The target is a SAM-dependent methyltransferase from Micromonosporaceae.

Target sequence: MKAAMGVYAAALHRAERGVDCALWLTTADGVPLKEMDPAAWYAELTDGDITVVTRCGGPTIDIGCGPGRLTAAVSDLGVVALGIDISPDAVRLAEARGAWALERSVFDPLPGEGDWAHALLIDGNLGIGGDPRGLLRRCAQLLRPSGTVLVEVEPPGTPTWHGNVAISDAWRTSEVFAWSIVGVDRIPELAADAGLRVADIWTEEGRWFSSLQN

Starting binder: MLSRRVRELLKRLKNDIADSDDDEDDDDRRQLRRIAKQFEQFANFFSSSSSDDDDSGSGDDNSSDNIEDQEILDLIERRIERFEERFRRRR

Structure prediction before any mutation:
């Protein structure tokens, strides 16, 4: 993840200025896996985003917060929210938007461990670290009893994939880092392996989400 | 545990808002109070989430051995100082 920060940071800066900022997630040999649109991270919340934000009824940690749109939205409801991201550019942008954000890996010690009501893994962030079981176990450690992970996943029938990826824009490709793409079909097994249970699965305009309870 | 320095900054911010001459319109003043309340809620959450220590001001500036607590305290302090500076300039 740290090796990708230059391409990611440049895309964040282009998105901030309203210019072409498309990013692609690719395999190490350059096969496209997923297109990302950083401009959407500056736009108004989508209906899918709203379904996540309105489920945040207590202190929320937004993992891989980017420029902080979900963090800020949860905070605007009067709920304690903290974003974390390893990109200093993302944290700066989140702070400029009025969000609380910390430059920190989810795998490092975090404030409030064991007390968070919700942990967010949205916009493909269940893929962080390339080990979704390990990431969900980490989230369970962050949550209070009966806290939830709110996770975005790929639609049914999408193969779950793990491996080394890079991010590319029109000009550059990052160095490789570990990542996963996780389909909804694998969520009950992955949650159970982390000591979580599936409390809900829902959709909004082609996006798929789950609530995993501690 | 909320550090003594953060508690002092929060108290100063609340007093500054309470003592202002109303150079700002009522909507701006109400928004500033909401922001100050958010800072307090944020600080209180992380203070109550730390290992239990006595609130008698035992917060220690050299508690840097707990890196994550120190980073969140620095974040809170920085945001309060920047907010307080913006508030003074608007007065």
């Amino acid at each position: 993840m740290k090796a990708a920060m230059g391409v990611y940071a440049a895309a964040l800066h282009r998105a901030e200025r309203g210019v072409d900022c498309a990013l692609w997630l690719t395999t190490a040999d350059g096969v496209p896996l997923k297109e990302m649109d950083p401009a959407a991270w500056y736009a108004e919340l989508t209906d899918g985003d709203i379904t996540v934000v309105t489920r945040c009824g207590g202190p929320t940690i937004d993992i891989g917060c980017g420029p902080g749109r979900l963090t800020a939205a949860v905070s605007d409801l009067g709920v304690v929210a903290l974003g974390i991201d390893i990109s200093p550019d993302a944290v700066r942008l989140a702070e400029a938007r009025g969000a609380w954000a910390l430059e920190r890996s989810v795998f490092d010690p975090l404030p409030g461990e064991g007390d968070w009501a919700h942990a967010l893994l949205i916009d493909g962030n269940l893929g962080i670290g390339g080990d979704p079981r390990g990431l969900l176990r980490r989230c369970a450690q962050l949550l209070r009893p009966s806290g939830t992970v709110l996770v975005e996943v790929e639609p049914p029938g999408t193969p779950t994939w793990h491996g080394n990826v890079a991010i590319s824009d029109a000009w550059r490709t990052s160095e490789v880092f570990a990542w996963s793409i996780v389909g909804v079909d694998r969520i009950p097994e992955l949650a159970a392996d982390a000591g979580l249970r599936v409390a809900d699965i829902w959709t909004e305009e082609g996006r798929w989400f789950s609530s995993l309870q501690n | 545990m909320l550090s003594r320095r953060v508690r002092e900054l929060l108290k100063r911010l609340k007093n500054d808002i309470a003592d202002s001459d109303d150079d700002e319109d009522d909507d701006d003043r109400r928004q500033l109070r909401r922001i100050a309340k958010q800072f307090e809620q944020f600080a209180n959450f992380f203070s109550s989430s730390s290992s239990d220590d006595d609130d008698s001001g035992s917060g220690d500036d050299n508690s840097s051995d707990n890196i994550e607590d120190q980073e969140i305290l620095d974040l809170i302090e920085r945001r309060i100082e920047r907010f307080e500076e913006r508030f003074r300039r608007r007065r």

All structures and binding outcomes here are computational predictions; none has been measured.

## Candidate 1: position 67

The first substitution is I to E at binder position 67, a helix 3 site with no stable contact with the target. My guess, from the prediction, is that it leaves binding essentially unchanged. The glutamate finds no partner either, and the starting design remains the current lead.

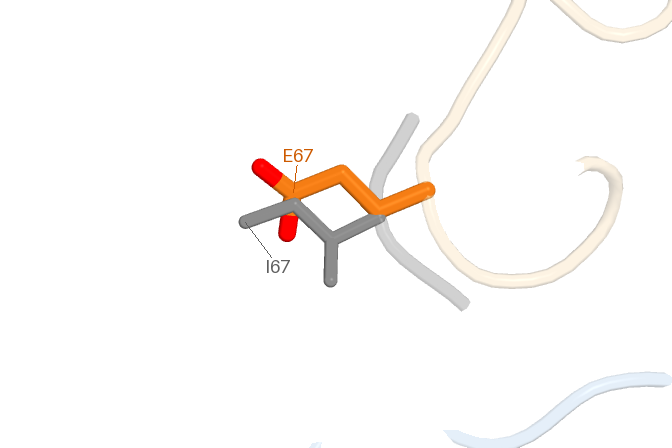
I to E at position 67, with the old side chain gray and the new one orange; target residues, blue in close-ups, are too distant to appear. In every panel, a dashed line is a polar contact in that particular model; the text counts only contacts that most of the models share.

## Candidate 2: position 67 again

The same unengaged isoleucine now changes from I to L at position 67. Effect on affinity: none expected. Leucine also stays clear of the target, which probably explains why neither a charged nor a hydrophobic replacement matters much.

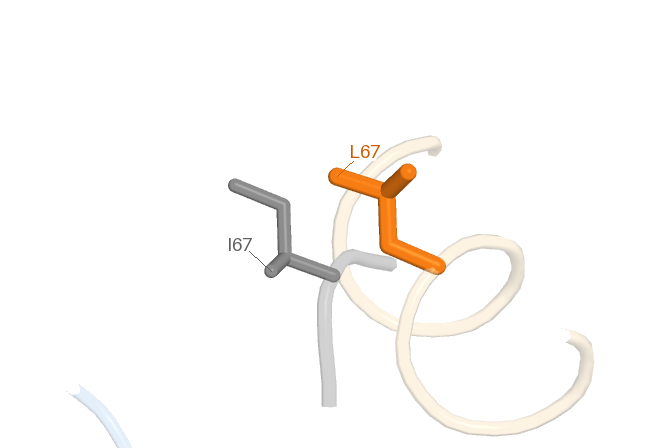
I to L at position 67, with the old binder overlaid on the new pose and no target residue nearby.

## Candidate 3: positions 41, 42 and 75

This candidate combines Q to N at position 41, F to D at 42 and L to F at 75. Binder Q41 grazes target G78 and V80, F42 rests against target L82 and W100, and L75 also meets that tryptophan.

According to the prediction, the variant binds far worse than the current lead. No reliable bound arrangement emerges. Placing aspartate against a hydrophobic patch is a plausible cause, since burying a charge is costly, but the substitutions are not tested separately.

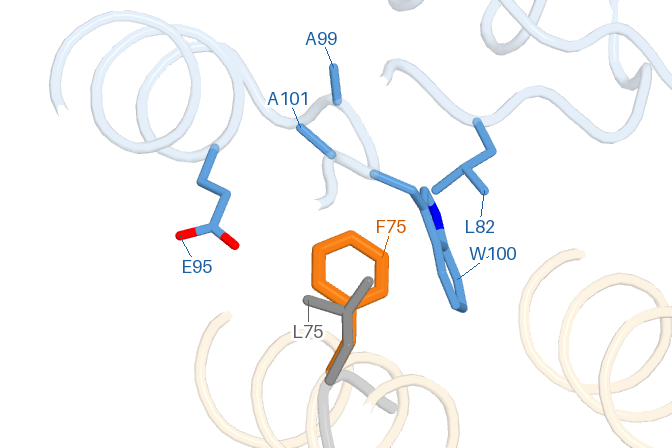
L to F at position 75, with target L82, E95 and W100.

## Candidate 4: positions 67 and 76

Here I to L at position 67, away from the target, accompanies I to V at 76, which touches target W100. Going by the model, my guess is that binding stays about the same. Valine still reaches W100, so the site appears to tolerate a slightly smaller hydrophobic side chain. Neither substitution is kept.

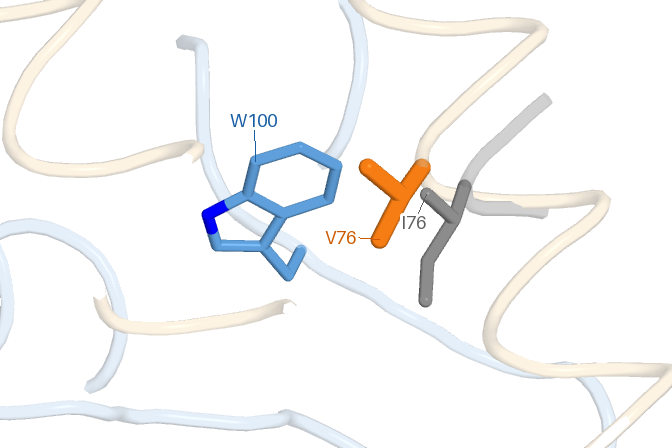
I to V at position 76, beside target W100.

## Candidate 5: position 74

The substitution is D to G at position 74, where the helix 3 aspartate has no lasting target partner. Predicted effect on affinity: beneficial. This becomes the current lead.

Glycine makes no contact itself. Elsewhere, binder E68 gains a hydrogen bond to the backbone of target G112 and loses touch with target L110. A small adjustment of the helix is conceivable, but glycine usually destabilizes helices, and the contacts do not clearly explain the gain.

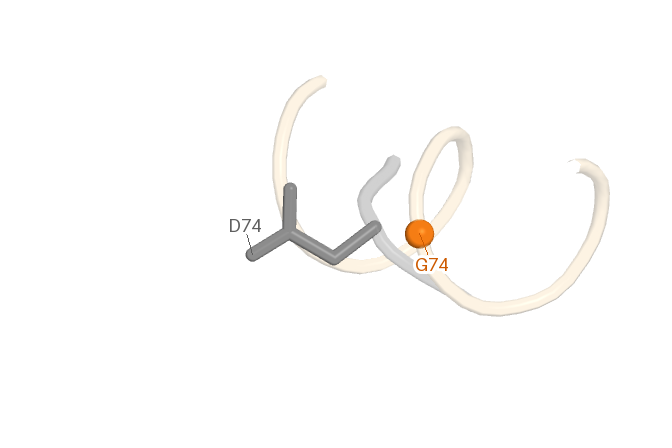
D to G at position 74, with no target residue close enough to show.

## Candidate 6: positions 39, 46 and 78

We have F to M at position 39, F to Y at 46 and R to Y at 78. In the current lead, F39 touches target W100, F46 sits against target P111, G112 and W116, and R78 forms a salt bridge with target E95.

The prediction has this variant binding far worse than the current lead, with no dependable placement on the target. Tyrosine cannot keep the salt bridge at 78, and its hydroxyl may fit poorly at 46; either could contribute.

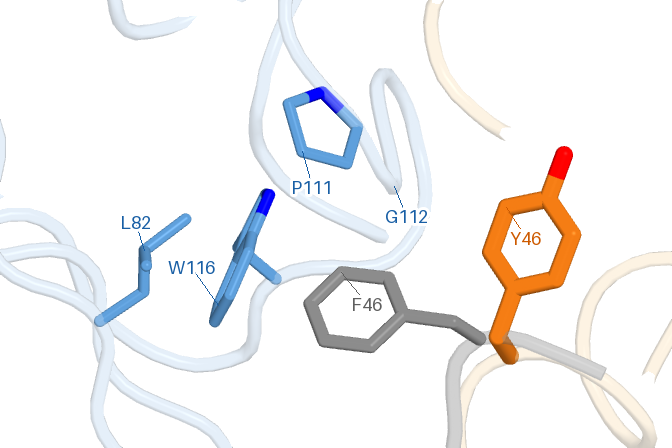
F to Y at position 46, with target L82, P111, G112 and W116.

## Candidate 7: positions 25, 75 and 82

The substitutions are D to T at position 25, L to M at 75 and R to V at 82. Binder L75 touches target W100, while D25 in a loop and R82 in helix 3 make no persistent contact. My guess, based on the computation, is that the set strengthens binding, and all of it enters the current lead.

Binder M75 now lies against target L82 and L102, V82 brushes target E95 and A96, and T25 stays unengaged. Flexible methionine may reach the leucines more easily, though the gain cannot be assigned to it alone.

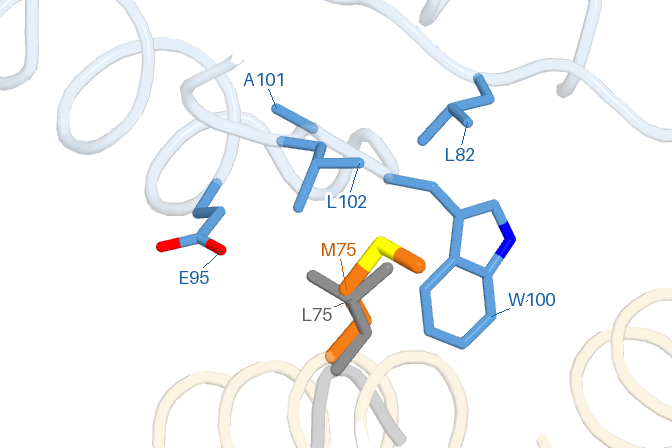
L to M at position 75, with target L82, W100 and L102.

## Candidate 8: positions 42, 45 and 46

Helix 2 receives F to K at position 42, F to W at 45 and F to Y at 46. Binder F42 covers target L82 and W100; F45 meets target P59, V80, D115 and W116; and F46 meets target P111, G112 and W116.

Expected effect on affinity: strongly detrimental. The model cannot place this binder with confidence. The largely nonpolar surface probably accommodates added charge, bulk or polarity poorly, though we cannot tell which matters most.

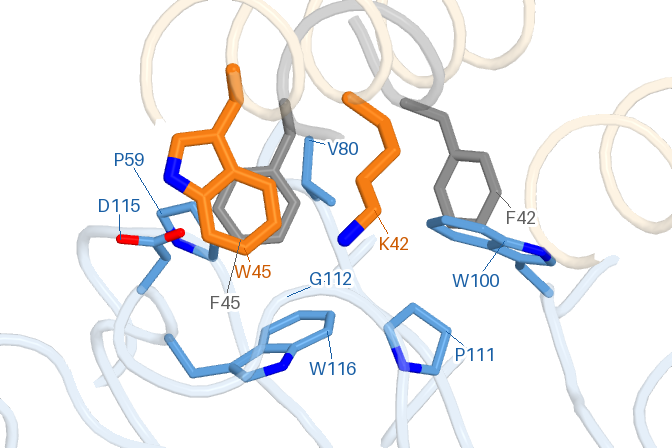
F to W at position 45 and F to K at 42, with target V80, W100 and W116.

## Candidate 9: positions 39, 42 and 78

Next come F to L at position 39, F to M at 42 and R to K at 78. Both phenylalanines touch target W100, and F42 also reaches target L82. Binder R78 lies along target E95, forms a salt bridge with it and hydrogen-bonds to the backbone of target A101.

According to the prediction, this variant binds worse than the current lead. Binder L39 and M42 retain W100, and K78 retains the salt bridge, but their contacts no longer include target L82 or A101. Binder Q38 gains a hydrogen bond to W100, while E71 leaves target L102. Conservative substitutions may thus preserve a main contact while sacrificing useful secondary ones.

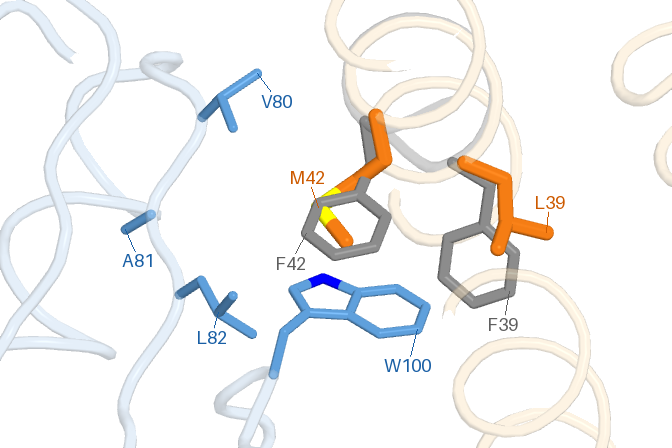
F to M at position 42 and F to L at 39, with target V80, L82 and W100.

## Candidate 10: positions 46, 68 and 78

This candidate has F to L at position 46, E to L at 68 and R to F at 78. Beforehand, F46 contacts target P111, G112 and W116, E68 touches target P111, and R78 engages target E95 and A101. My guess from the model is that binding weakens greatly.

Binder L46 only skims P111, and F78 touches E95 without a salt bridge. Binder L68 spreads across target R104 and P109 through P111, and M75 gains target A101, while E71 loses target L102. The added contacts apparently cannot offset losses such as the ring at 46 and the charge pair at 78.

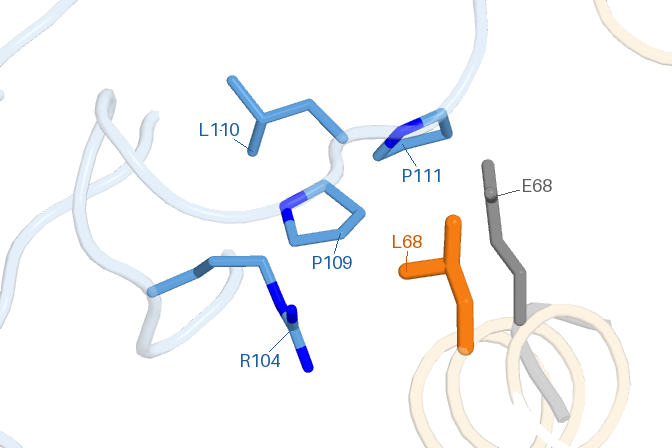
E to L at position 68, with the old binder overlaid on the new pose, beside target R104, P109, L110 and P111.

## Candidate 11: positions 45 and 79

Consider F to R at position 45 with R to Y at 79. Binder F45 sits among target P59, V80, D115 and W116; R79 lies against target G98 and W100 and hydrogen-bonds to the G98 backbone.

Computed effect on affinity: strongly detrimental. There is no trustworthy complex to inspect. Arginine may be too polar for the site at 45, despite target D115, and tyrosine may fail to reproduce the backbone hydrogen bond.

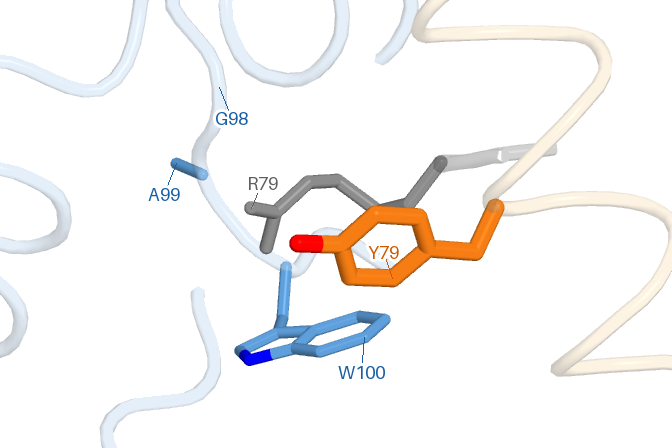
R to Y at position 79, with the variant overlaid on the earlier pose, beside target G98, A99 and W100.

## Candidate 12: positions 68, 72 and 86

Helix 3 receives E to Q at position 68, I to F at 72 and R to M at 86. Binder E68 and I72 both touch target P111, and R86 just reaches target A96. The variant is predicted to bind far worse than the current lead.

Binder Q68 meets target P109 and R104, with a backbone hydrogen bond to the latter; F72 keeps P111, and M86 is unengaged. Binder M75 shifts from target L102 to W100 and A101, E71 also loses L102, and R78 no longer nestles against target E95. The larger ring at 72 might displace the helix, but this is not isolated.

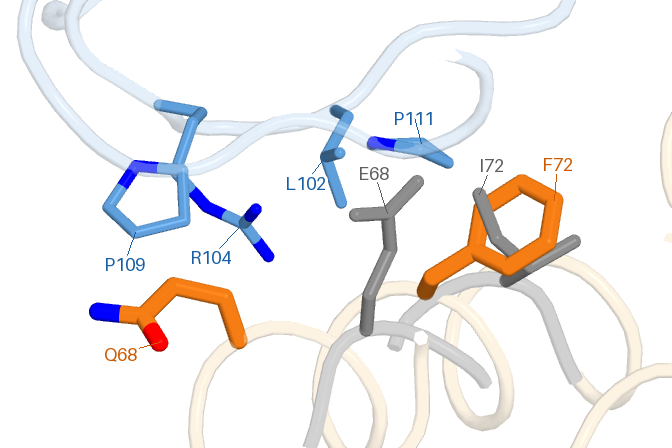
E to Q at position 68 and I to F at 72, with the old binder overlaid on the new pose, near target L102, R104, P109 and P111.

## Candidate 13: positions 41, 45 and 79

The substitutions are Q to E at position 41, F to Y at 45 and R to E at 79. Binder Q41 grazes target G78 and V80, F45 occupies the patch around target V80 and W116, and R79 engages target G98 and W100.

My guess, following the prediction, is that these weaken binding severely. No convincing binding mode appears. Glutamate cannot donate arginine's hydrogen bond, and the added polarity at 41 and 45 may carry its own cost.

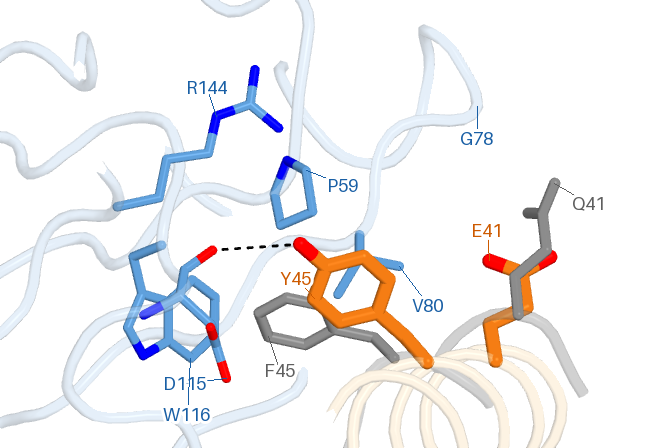
F to Y at position 45 and Q to E at 41, with target P59, G78, V80, D115 and W116.

## Candidate 14: positions 38 and 39

Here Q to E at position 38 accompanies F to V at 39. Binder Q38 lightly contacts target S75 and W100, and F39 rests on that tryptophan. Modelled effect on affinity: beneficial. Both substitutions join the current lead.

Binder V39 keeps the W100 contact, E38 only grazes it, and Q41 now settles against target V80. The smaller side chain may let helix 2 seat better, although the glutamate could also contribute.

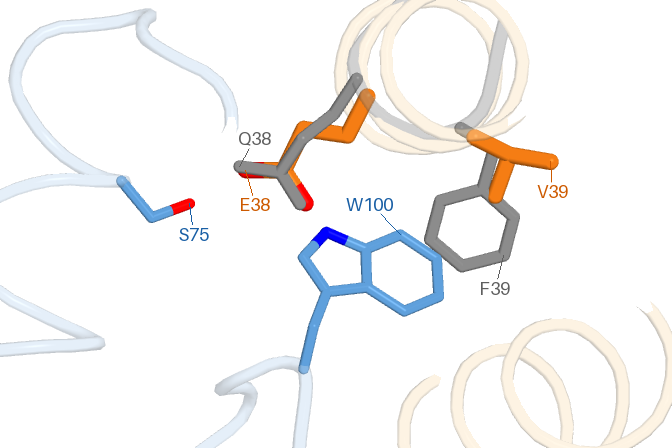
Q to E at position 38 and F to V at 39, with target S75 and W100.

## Candidate 15: position 54

The substitution D to E at position 54 alters a loop residue with no regular target partner. According to the prediction, the variant binds much like the current lead, which is retained. Glutamate is likewise unengaged. Binder Q41 loses its close fit with target V80, suggesting that this contact alone counts for little.

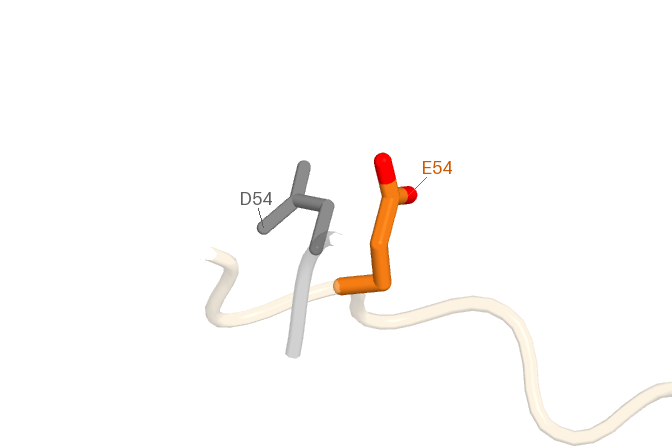
D to E at position 54, with no target residue in range.

## Candidate 16: position 40

The substitution E to L at position 40 affects a helix 2 residue that does not consistently touch the target. My guess from the computation is that binding is about unchanged, and the current lead stands. Leucine makes no contact either, probably because the helix points it away from the target.

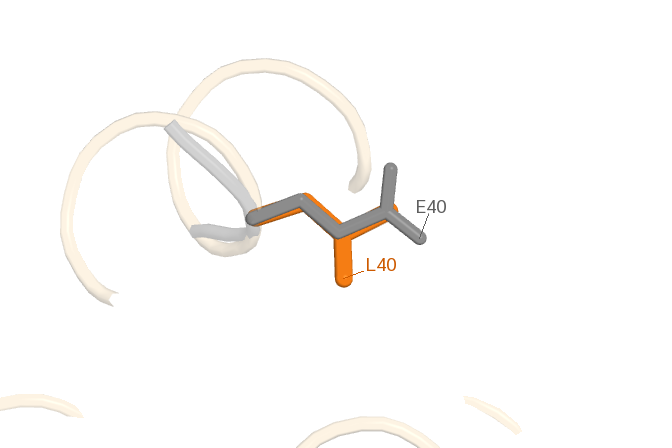
E to L at position 40, with no target residue nearby.

## What the predictions favor

The best design is candidate 14, predicted to bind far better than the start, with a confidently modelled interface. It carries D to T at position 25, Q to E at 38, F to V at 39, D to G at 74, L to M at 75 and R to V at 82.

Final binder: MLSRRVRELLKRLKNDIADSDDDETDDDRRQLRRIAKEVEQFANFFSSSSSDDDDSGSGDDNSSDNIEDQEILGMIERRIEVFEERFRRRR

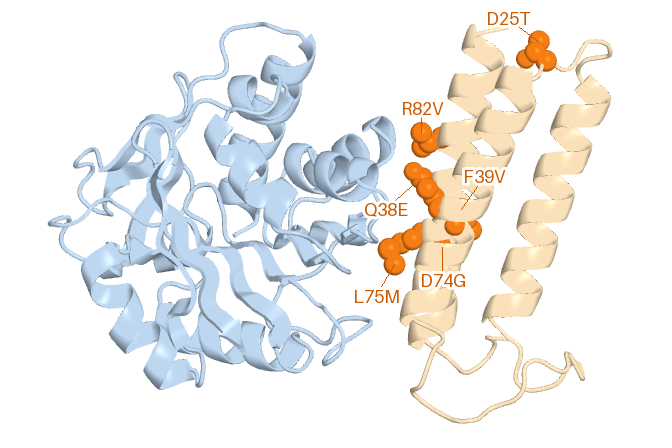
The final complex, with the target pale blue, the binder pale orange and side chains that differ from the start as orange spheres.

The predictions favor phenylalanines at binder positions 42, 45 and 46, covering the target surface formed by P59, V80, L82, W100, P111 and W116. Aliphatic side chains suit the surroundings: valine at 39 and isoleucine or valine at 76 against target W100, methionine at 75 against target L102, and valine at 82 against target A96. Polar contacts complete the interface, with binder R78 pairing with target E95, E71 with target R104, and R79 and Q41 hydrogen-bonding to the target backbone at G98 and G78, respectively.

Glycine at binder position 74 is favored for unclear reasons, while the substitutions tried at 40, 54 and 67 make little difference. The predictions argue against adding charge or polarity to the phenylalanine cluster, shrinking its side chains, replacing the arginines at 78 and 79, or enlarging position 72. Each warning comes from combined substitutions, so the cost of any single change remains an inference.